# Antibody mutations against an Anaeramoeba flamelloides BRCT domain-containing protein

Target sequence: MFTGQIVVLSKDLSEYKEWVKSQGAEVKIRLSKNTDYFILTVKAAEGLISRIETAKKNKTKVVVDDFIKECKETNTLADFRDFEIEIEEVEESETDSEPETTERGRTNTTEPDKSRKQTKK

Starting Fv, heavy (HC) and light (LC) chains each numbered sequentially: VH: QVKLQQSGAEFVKAGASVKLSCKTSGYRPVHAFVHWVKQSPGQGLEWIGEIQPHSGNTNYNQKFKGKATLTVDKSSSTAYMHLNSLTSEDSAVYYCTSIYFYRASWGQGTTVTVSS VL: DIELTQSPLSLPVSLGDQASISCTSSQSLLDSNGLLDLHWYLQKPGQSPKLLIYTASNRASGVPDRFSGSGSGTDFTLKISRVEAADLGIYFCSQRLQTPLTFGGGTKLEIK

Modelled complex:
């Protein structure tokens, strides 16, 4: 179910390494622009906010460990969006302004290069 | 953003049971646990326990084992807490809360008043 | 269980004053990531608690910068540089390092 996918696991998920490889994944130690999944516990994520933000800018699917547990228990690929880690963004100014269009770049609390969560399709 | 809406106030007699509800919206498996917290009049906050809605897994404060039972109905996105054998010491405001990453969403609280 | 002890229990202030609230843990709150698992909540009258500070020193979204937290190991402090009427209520410290989750006994910030 992970054929051709590049996967990075947090250190506390090493018990899943062989299972993920058995599903066709290439498991790497370091994040890159080619990383498809970054899978980590919530505890590990609390110490990796900057790396998570970078991975999301590179369109990596950043998901909690319950994603891999669900995949394994059901023997099917779970919808990653149910398990996707979201970093809370600083809310922009009050908004009798127009509806959100989700791009960035403004002074509207999207920092110049910052941490606006990337949209995925 | 997870939003939590709790059921209304309960006025019950000692010895009865009550089932409190906490309807979640925006909850996804990534949010993990819904927690339940007791606030007694003039006292601090006490953690009762937690339930993970997508798995049904629970953890309880030992103090509340046998008093509280946590369940979830996935089809209605609602968490429940059942309190049995009520006494005046169970009179309190009960909160459900979702604590995820560095965000906390709290329900508005449900007041339980136990009459003698 | 990890006990959290807050001081003072009541803190009367005048608007514009600096306020300081202490929380002491019965054991270290340093987690495996090197973060301090100590969080501060404010409960305004008639409301549910709201997160102010997480991991000892980080402000939650929308919290003004007049709120600051500090601490190490077992001793933690919340400071309010200029108290406003909206800051009145009960402050709780909390830990999630291990179950049961625990809270401090509360500090009531009130007008003299």
């Amino acid at each position: 179910m992970f054929t051709g996918q590049i996967v990075v696991l947090s250190k506390d998920l090493s018990e899943y390494k062989e299972w993920v490889k058995s599903q066709g994944a290439e498991v790497k130690i370091r994040l890159s622009k080619n990383t498809d999944y970054f899978i980590l516990t919530v505890k590990a994520a609390e110490g990796l906010i900057s790396r998570i933000e970078t991975a999301k800018k590179n369109k990596t699917k950043v998901v909690v460990d319950d994603f891999i547990k669900e995949c394994k228990e059901t023997n099917t690929l779970a919808d990653f969006r149910d398990f996707e880690i979201e970093i809370e963004e600083v809310e922009e100014s009050e908004t009798d302004s127009e509806p959100e269009t989700t791009e960035r770049g403004r002074t509207n609390t999207t920092e110049p290069d910052k941490s606006r969560k990337q949209t995925k399709k | 953003q997870v939003k939590l809406q709790q059921s209304g106030a309960e006025f019950v007699k000692a010895g009865a049971s009550v089932k409190l509800s906490c309807k979640t919206s925006g909850y996804r498996p990534v949010h993990a646990f819904v927690h339940w917290v007791k606030q007694s009049p003039g006292q601090g906050l006490e953690w009762i326990g937690e339930i993970q809605p997508h798995s049904g897994n629970t953890n309880y404060n030992q103090k509340f084992k046998g008093k509280a039972t946590l369940t979830v109905d996935k089809s209605s996105s609602t968490a429940y807490m059942h309190l049995n054998s009520l006494t005046s010491e169970d009179s309190a405001v009960y909160y459900c809360t979702s604590i995820y990453f560095y965000r906390a969403s709290w329900g508005q609280g449900t007041t339980v008043t136990v009459s003698s | 269980d990890i006990e959290l002890t807050q001081s003072p229990l009541s803190l009367p202030v005048s608007l514009g004053d600096q306020a300081s609230i202490s929380c002491t843990s019965s054991q270290s709150l340093l987690d495996s990531n090197g973060l301090l698992d100590l969080h501060w909540y404010l409960q305004k009258p008639g409301q549910s608690p709201k997160l102010l500070i997480y991991t000892a020193s980080n402000r939650a979204s929308g919290v003004p910068d007049r709120f600051s937290g500090s601490g190490s190991g077992t001793d933690f402090t919340l400071k309010i540089s200029r108290v406003e009427a909206a800051d009145l209520g009960i402050y709780f410290c909390s830990q999630r390092l291990q179950t049961p989750l625990t809270f401090g006994g509360g500090t009531k910030l009130e007008i003299k």

Nothing here has been assayed: all structures and binding effects are model predictions.

## HC F101I+R103S, LC L35V

In CDR-H3, F101 rests against target A45, E46, I49 and I87, while R103 grazes target E88. L35 in CDR-L1 brushes target E46 and G47.

This mutant is a poorer predicted binder than the starting Fv, which remains the working design. It has no reliable pose to inspect. Shrinking three side chains together may cost too much contact.

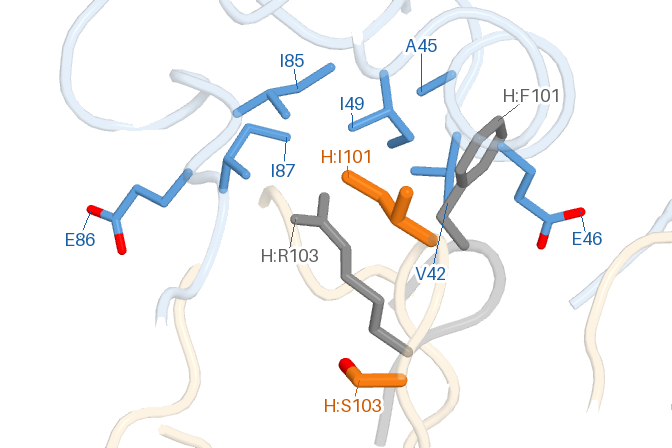
HC F101I+R103S near target A45, E46, I49 and I87, with old side chains gray, new ones orange and target residues blue. Each close-up shows one of several predicted models, with close polar atoms joined by dashes; the description keeps to bonds found in a majority of the models.

## HC P29R+F101I+R103S

The same CDR-H3 pair comes with a change at CDR-H1 P29, which lies against target D82 and F83.

Predicted binding is reduced, and the placement is uncertain. Arginine could complement D82 but gives up proline's rigidity. The shared CDR-H3 pair could equally be responsible.

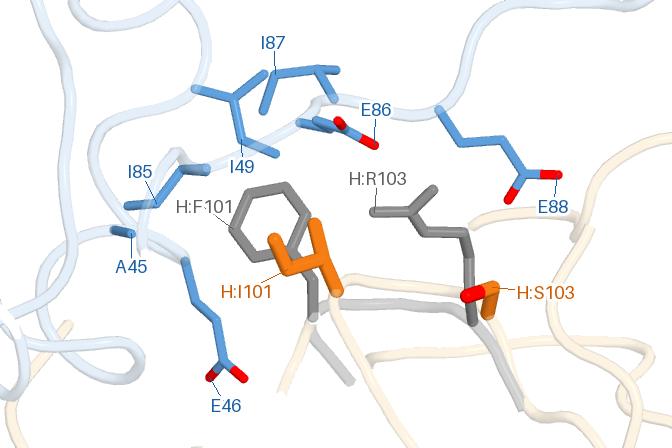
HC F101I+R103S, overlaid on the earlier pose, near target E46, I49, I87 and E88.

## HC R28I, LC L35N+S61G

R28 hydrogen bonds to the target R81 backbone and forms a salt bridge with target E86. L35 skims target E46 and G47, and CDR-L2 S61 just reaches target E91.

The result is a much poorer predicted binder with no dependable pose. Isoleucine can make neither of R28's polar contacts, making it the likeliest suspect.

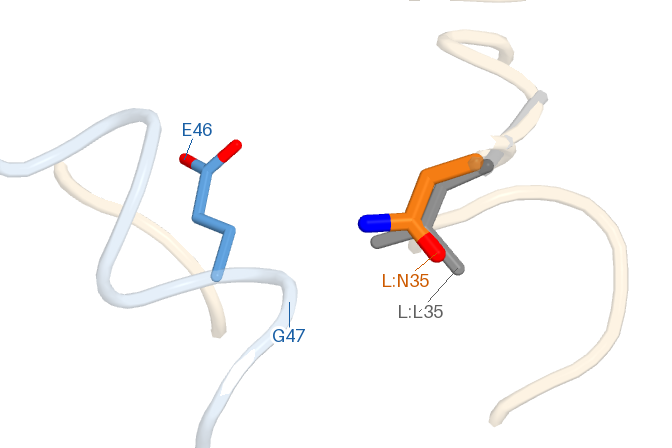
LC L35N, overlaid on the earlier pose, beside target E46 and G47.

## HC Y100R+Y102V, LC S61N

Y100 hydrogen bonds to the target E86 backbone. Y102 does likewise at target E46 and leans on E46 and I49. S61 is marginal, near target E91.

Predicted binding drops sharply, and the model cannot place the Fv with confidence. Removing both tyrosines probably strips too much from CDR-H3, even though arginine suits an acidic neighborhood in principle.

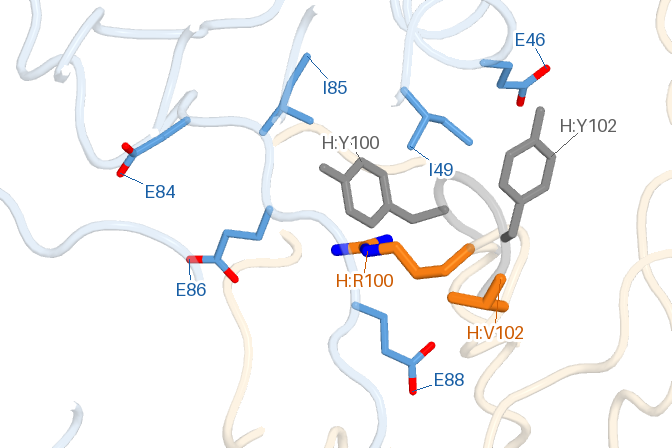
HC Y100R+Y102V, overlaid on the earlier pose, near target E46, I49 and E86.

## HC P29I+Y100F, LC S61T

P29 covers target D82 and F83, Y100 bonds to the target E86 backbone, and S61 grazes target E91.

Although these changes look mild, predicted binding is greatly reduced and no clear pose emerges. Phenylalanine lacks tyrosine's hydrogen-bonding hydroxyl, and isoleucine may loosen CDR-H1. Either could matter.

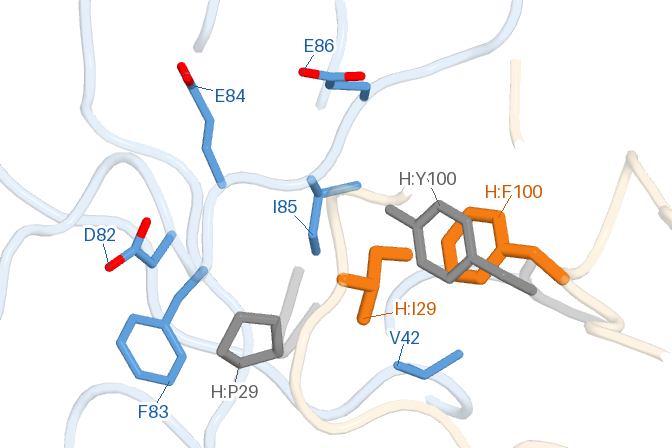
HC P29I+Y100F, overlaid on the earlier pose, near target D82, F83 and E86.

## HC F33P+Q52R+Y102R

HC F33 has no consistent target contact. Q52 in CDR-H2 hydrogen bonds to target D66, and Y102 engages target E46 and I49.

This is a far poorer predicted binder, without a trustworthy pose. Proline may distort the end of CDR-H1, or arginine may be too long for Q52's spot. The mutant says little about Y102R alone.

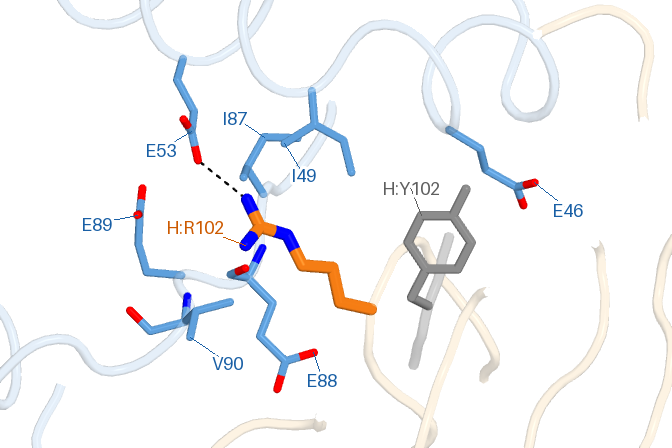
HC Y102R near target I49, I87, E88 and V90.

## HC F101I, LC D31N+N33F

F101 sits on target A45, E46, I49 and I87. In CDR-L1, D31 forms a salt bridge with target K43, and N33 touches target G47.

Predicted binding is improved, and this becomes the working design.

The pose shifts. I101 contacts target A45, E46 and I85, N31 has no steady partner, and LC F33 spreads across target K11, D12, K43 and A44. The LC S32 and L97 backbones gain hydrogen bonds to target K11 and K43 respectively, and LC T55 meets target E46.

A flat ring lying against alanine and the aliphatic stems of lysines plausibly outweighs the lost salt bridge. Since F101I also appears in two poorer mutants, the LC pair is the likelier source of the gain, though nothing isolates it.

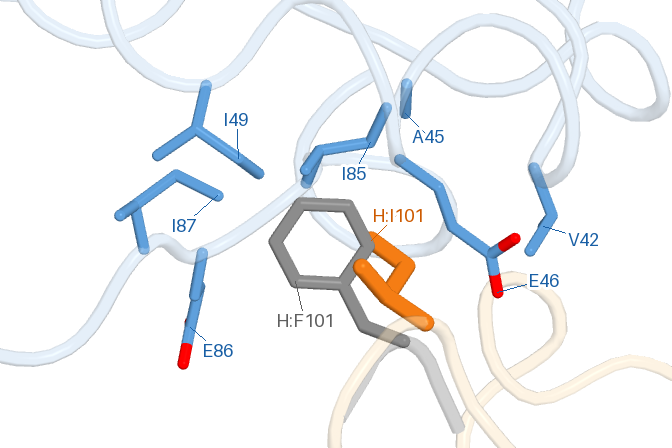
HC F101I among target A45, E46, I49 and I85.

## HC R28A, LC F33Y+D37K

R28 now bonds to the target R81 and E84 backbones and pairs with target E86. F33 covers target K11, D12, K43 and A44, while D37 only grazes K43.

Against the new working design, predicted binding is much reduced, and the pose is unresolved. Alanine removes R28's polar contacts, lysine may repel target K43, and tyrosine's hydroxyl may not fit.

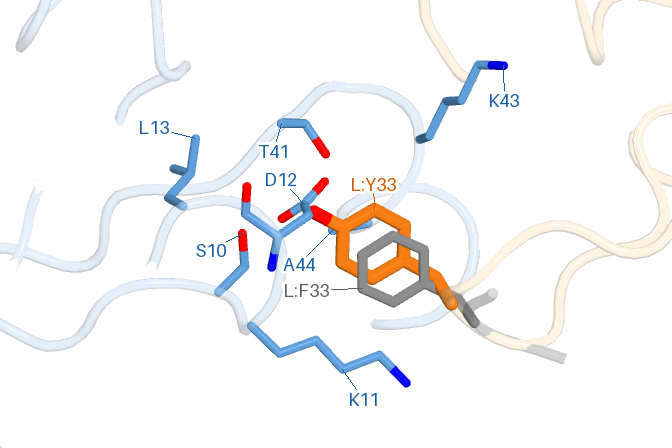
LC F33Y, overlaid on the earlier pose, near target K11, D12, K43 and A44.

## HC R28H+V30Y+I101M

R28 ties into target R81, E84 and E86. V30 nestles among target V64, F83, E84 and I85, with a main-chain hydrogen bond to D82. I101 meets target A45, E46 and I85.

The mutant is a poorer predicted binder.

In a shifted pose, M101 adds target I49, but H28 has no stable contact and Y30 only brushes target D82. HC P29 leaves target D82 and F83, and LC S32 loses target K11. New contacts from HC Y27 and Y100 to target E86, and HC H31 to target V64, apparently do not compensate. Tyrosine is probably too bulky for valine's niche.

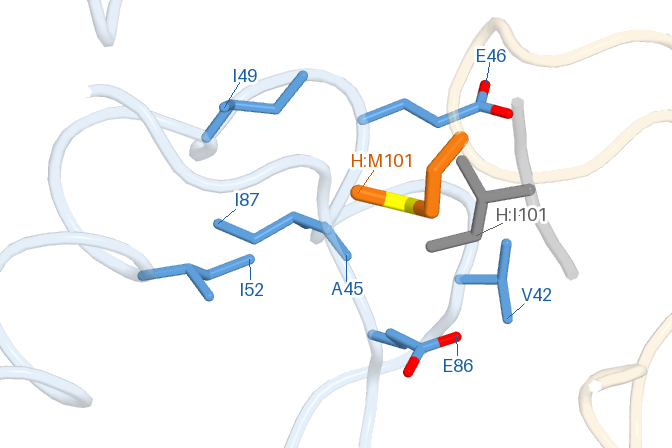
HC I101M near target A45, E46, I49 and I87.

## HC V30I+I101Y, LC R96S

V30 fills the niche by target V64, F83 and I85, and I101 lies on target A45, E46 and I85. R96 in CDR-L3 forms a salt bridge with target E46.

Predicted binding falls steeply, leaving no credible pose. Serine cannot balance E46's charge, and the two larger HC side chains may crowd their sites.

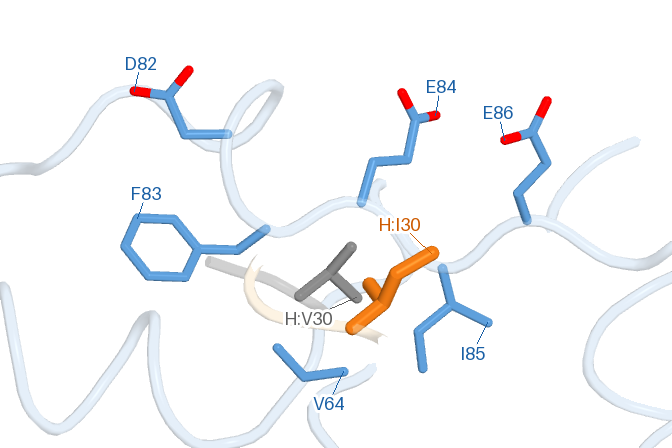
HC V30I beside target V64, F83, E84 and I85.

## LC F33Q+R96K+L97I

F33 spans target K11, D12, K43 and A44. R96 pairs with target E46, and the L97 backbone bonds to target K43.

These changes give a much poorer predicted binder whose placement is unclear. Glutamine lacks the ring's broad nonpolar face. Lysine keeps the charge but not arginine's reach or forked geometry, which may also count.

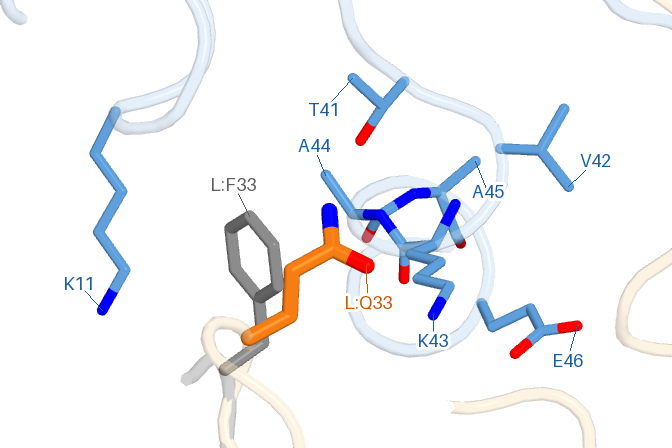
LC F33Q, overlaid on the earlier pose, near target K11, K43 and A44.

## HC Y102R+R103S, LC L35V

Y102 now rests on target I49 and I87. R103 lies along target E88 and forms a salt bridge with it, and L35 contacts target E46 and G47.

This mutant is a better predicted binder and takes over as the working design.

With the pose shifted, R102 keeps target I49 and I87, extends to E88 and V90, and hydrogen bonds to E88 through both its backbone and side chain. S103 also bonds to E88, HC Y100 settles against it, and LC S61 bonds to the target E91 backbone. V35 retains only target E46. The costs are HC R28's salt bridge, HC V30's bond to target D82, and LC D37 approaching like-charged target E46.

Arginine's long stem and polar tip seem suited to this mix of hydrophobic and acidic residues. All three mutations appear earlier in poorer mutants, so their value likely depends on context.

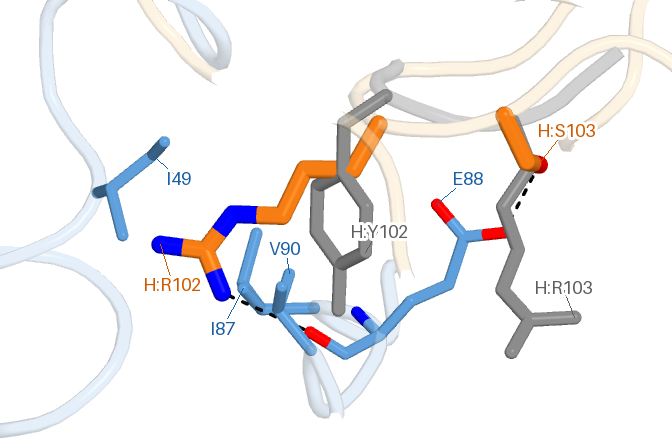
HC Y102R+R103S near target I49, I87, E88 and V90, with the old binder overlaid on the new pose.

## HC Q52E, LC N31D+F33I

Q52 hydrogen bonds to target D66, N31 brushes target K43, and F33 lies over target K11, D12 and A44.

Predicted binding is greatly reduced, with no convincing pose. Glutamate probably repels D66, and isoleucine covers less than the ring. Restoring aspartate at LC 31 does not rescue the combination.

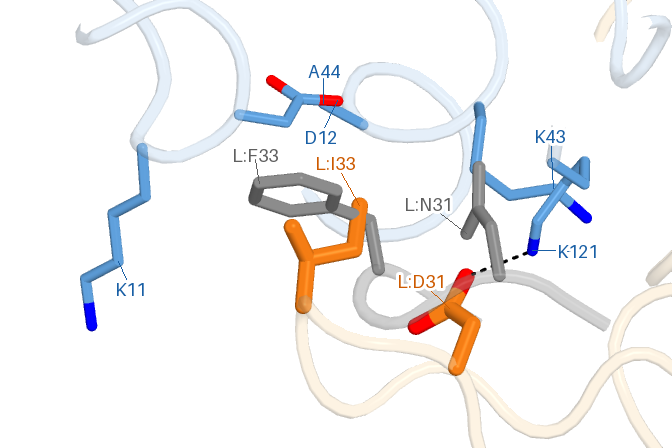
LC N31D+F33I near target K11, D12, K43 and A44.

## HC R102T, LC F33L+D37S

R102 engages target I49, I87, E88 and V90. F33 covers target K11, D12 and A44, and D37 sits unfavorably near target E46.

The outcome is a far poorer predicted binder.

The pose moves. T102 keeps only target I49, L33 scarcely reaches target A44, and S37 grazes target E46. LC S32 and S61 lose their hydrogen bonds, and HC Y100 slips from target E88 to E86. HC R28 regains its salt bridge and LC V35 reaches target G47, but these gains and the relieved repulsion seem too small to offset shrinking two major contacts.

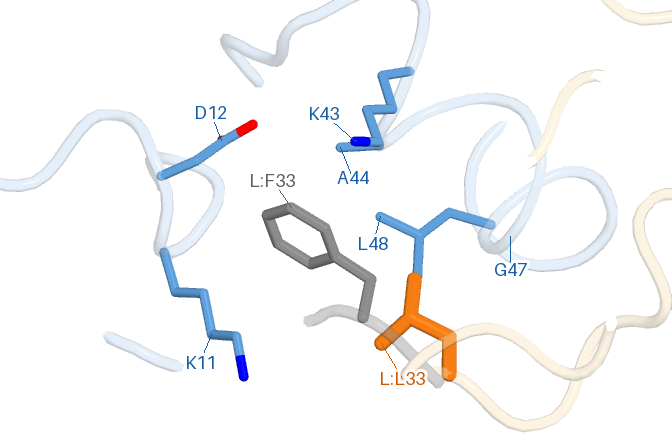
LC F33L near target K11, D12, K43 and A44.

## HC V30I, LC S32A+F33L

V30 contacts target V64, E84 and I85. The S32 backbone bonds to target K11, beside F33 on target K11, D12 and A44.

Here too, predicted binding is much reduced.

In the altered pose, I30 touches target V64 and F83, A32 only skims target K11, and L33 moves to target A44 and L48. HC S103 gains a backbone bond to target E88, and LC D37 a salt bridge with target K43. Alanine has the same backbone as serine, so the lost K11 bond probably reflects loop movement, perhaps from losing the ring.

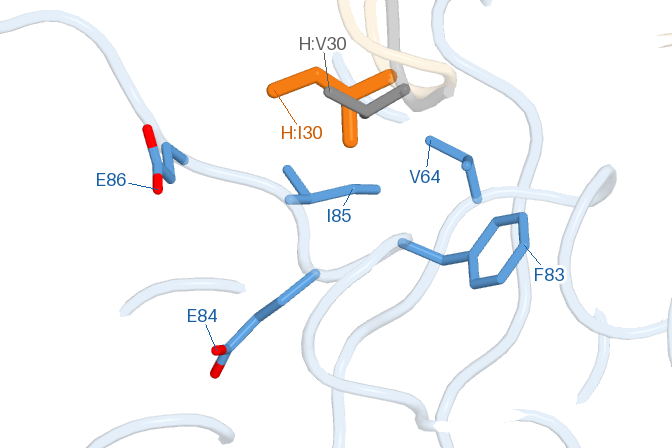
HC V30I near target V64, F83, E84 and I85.

## What this target wants

The best design carries HC F101I+Y102R+R103S and LC D31N+N33F+L35V. It is a far better predicted binder than the start, with a moderately confident modelled interface.

Final sequence: VH: QVKLQQSGAEFVKAGASVKLSCKTSGYRPVHAFVHWVKQSPGQGLEWIGEIQPHSGNTNYNQKFKGKATLTVDKSSSTAYMHLNSLTSEDSAVYYCTSIYIRSASWGQGTTVTVSS VL: DIELTQSPLSLPVSLGDQASISCTSSQSLLNSFGVLDLHWYLQKPGQSPKLLIYTASNRASGVPDRFSGSGSGTDFTLKISRVEAADLGIYFCSQRLQTPLTFGGGTKLEIK

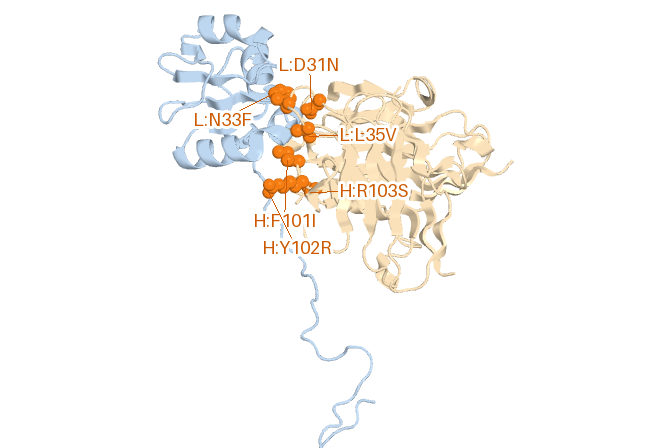
The final complex, with the target pale blue, the binder pale orange and side chains that differ from the start as orange spheres.

Because every mutant changes several residues, these preferences are inferences. The predictions favor a CDR-H3 that follows target E86 through V90: tyrosine at HC 100 to bond to the backbone, a hydrophobic residue at 101 against target A45 and E46, a long arginine at 102, and a small hydrogen-bonding serine at 103.

On the LC, they favor phenylalanine at 33 over target K11, D12 and A44, arginine at 96 for target E46, and the backbone bonds from S32 and L97. Elsewhere on the HC, they favor R28 bonding to the target backbone, compact P29 and V30 against target V64 and D82 through I85, and neutral Q52 at target D66.

The changes to avoid are enlarging HC V30, putting an acid opposite target D66, and replacing LC F33, LC R96, HC R28 or HC Y100, even conservatively. Salt bridges alone are a poor guide, since both gains in predicted binding give some up while adding close packing and backbone hydrogen bonds.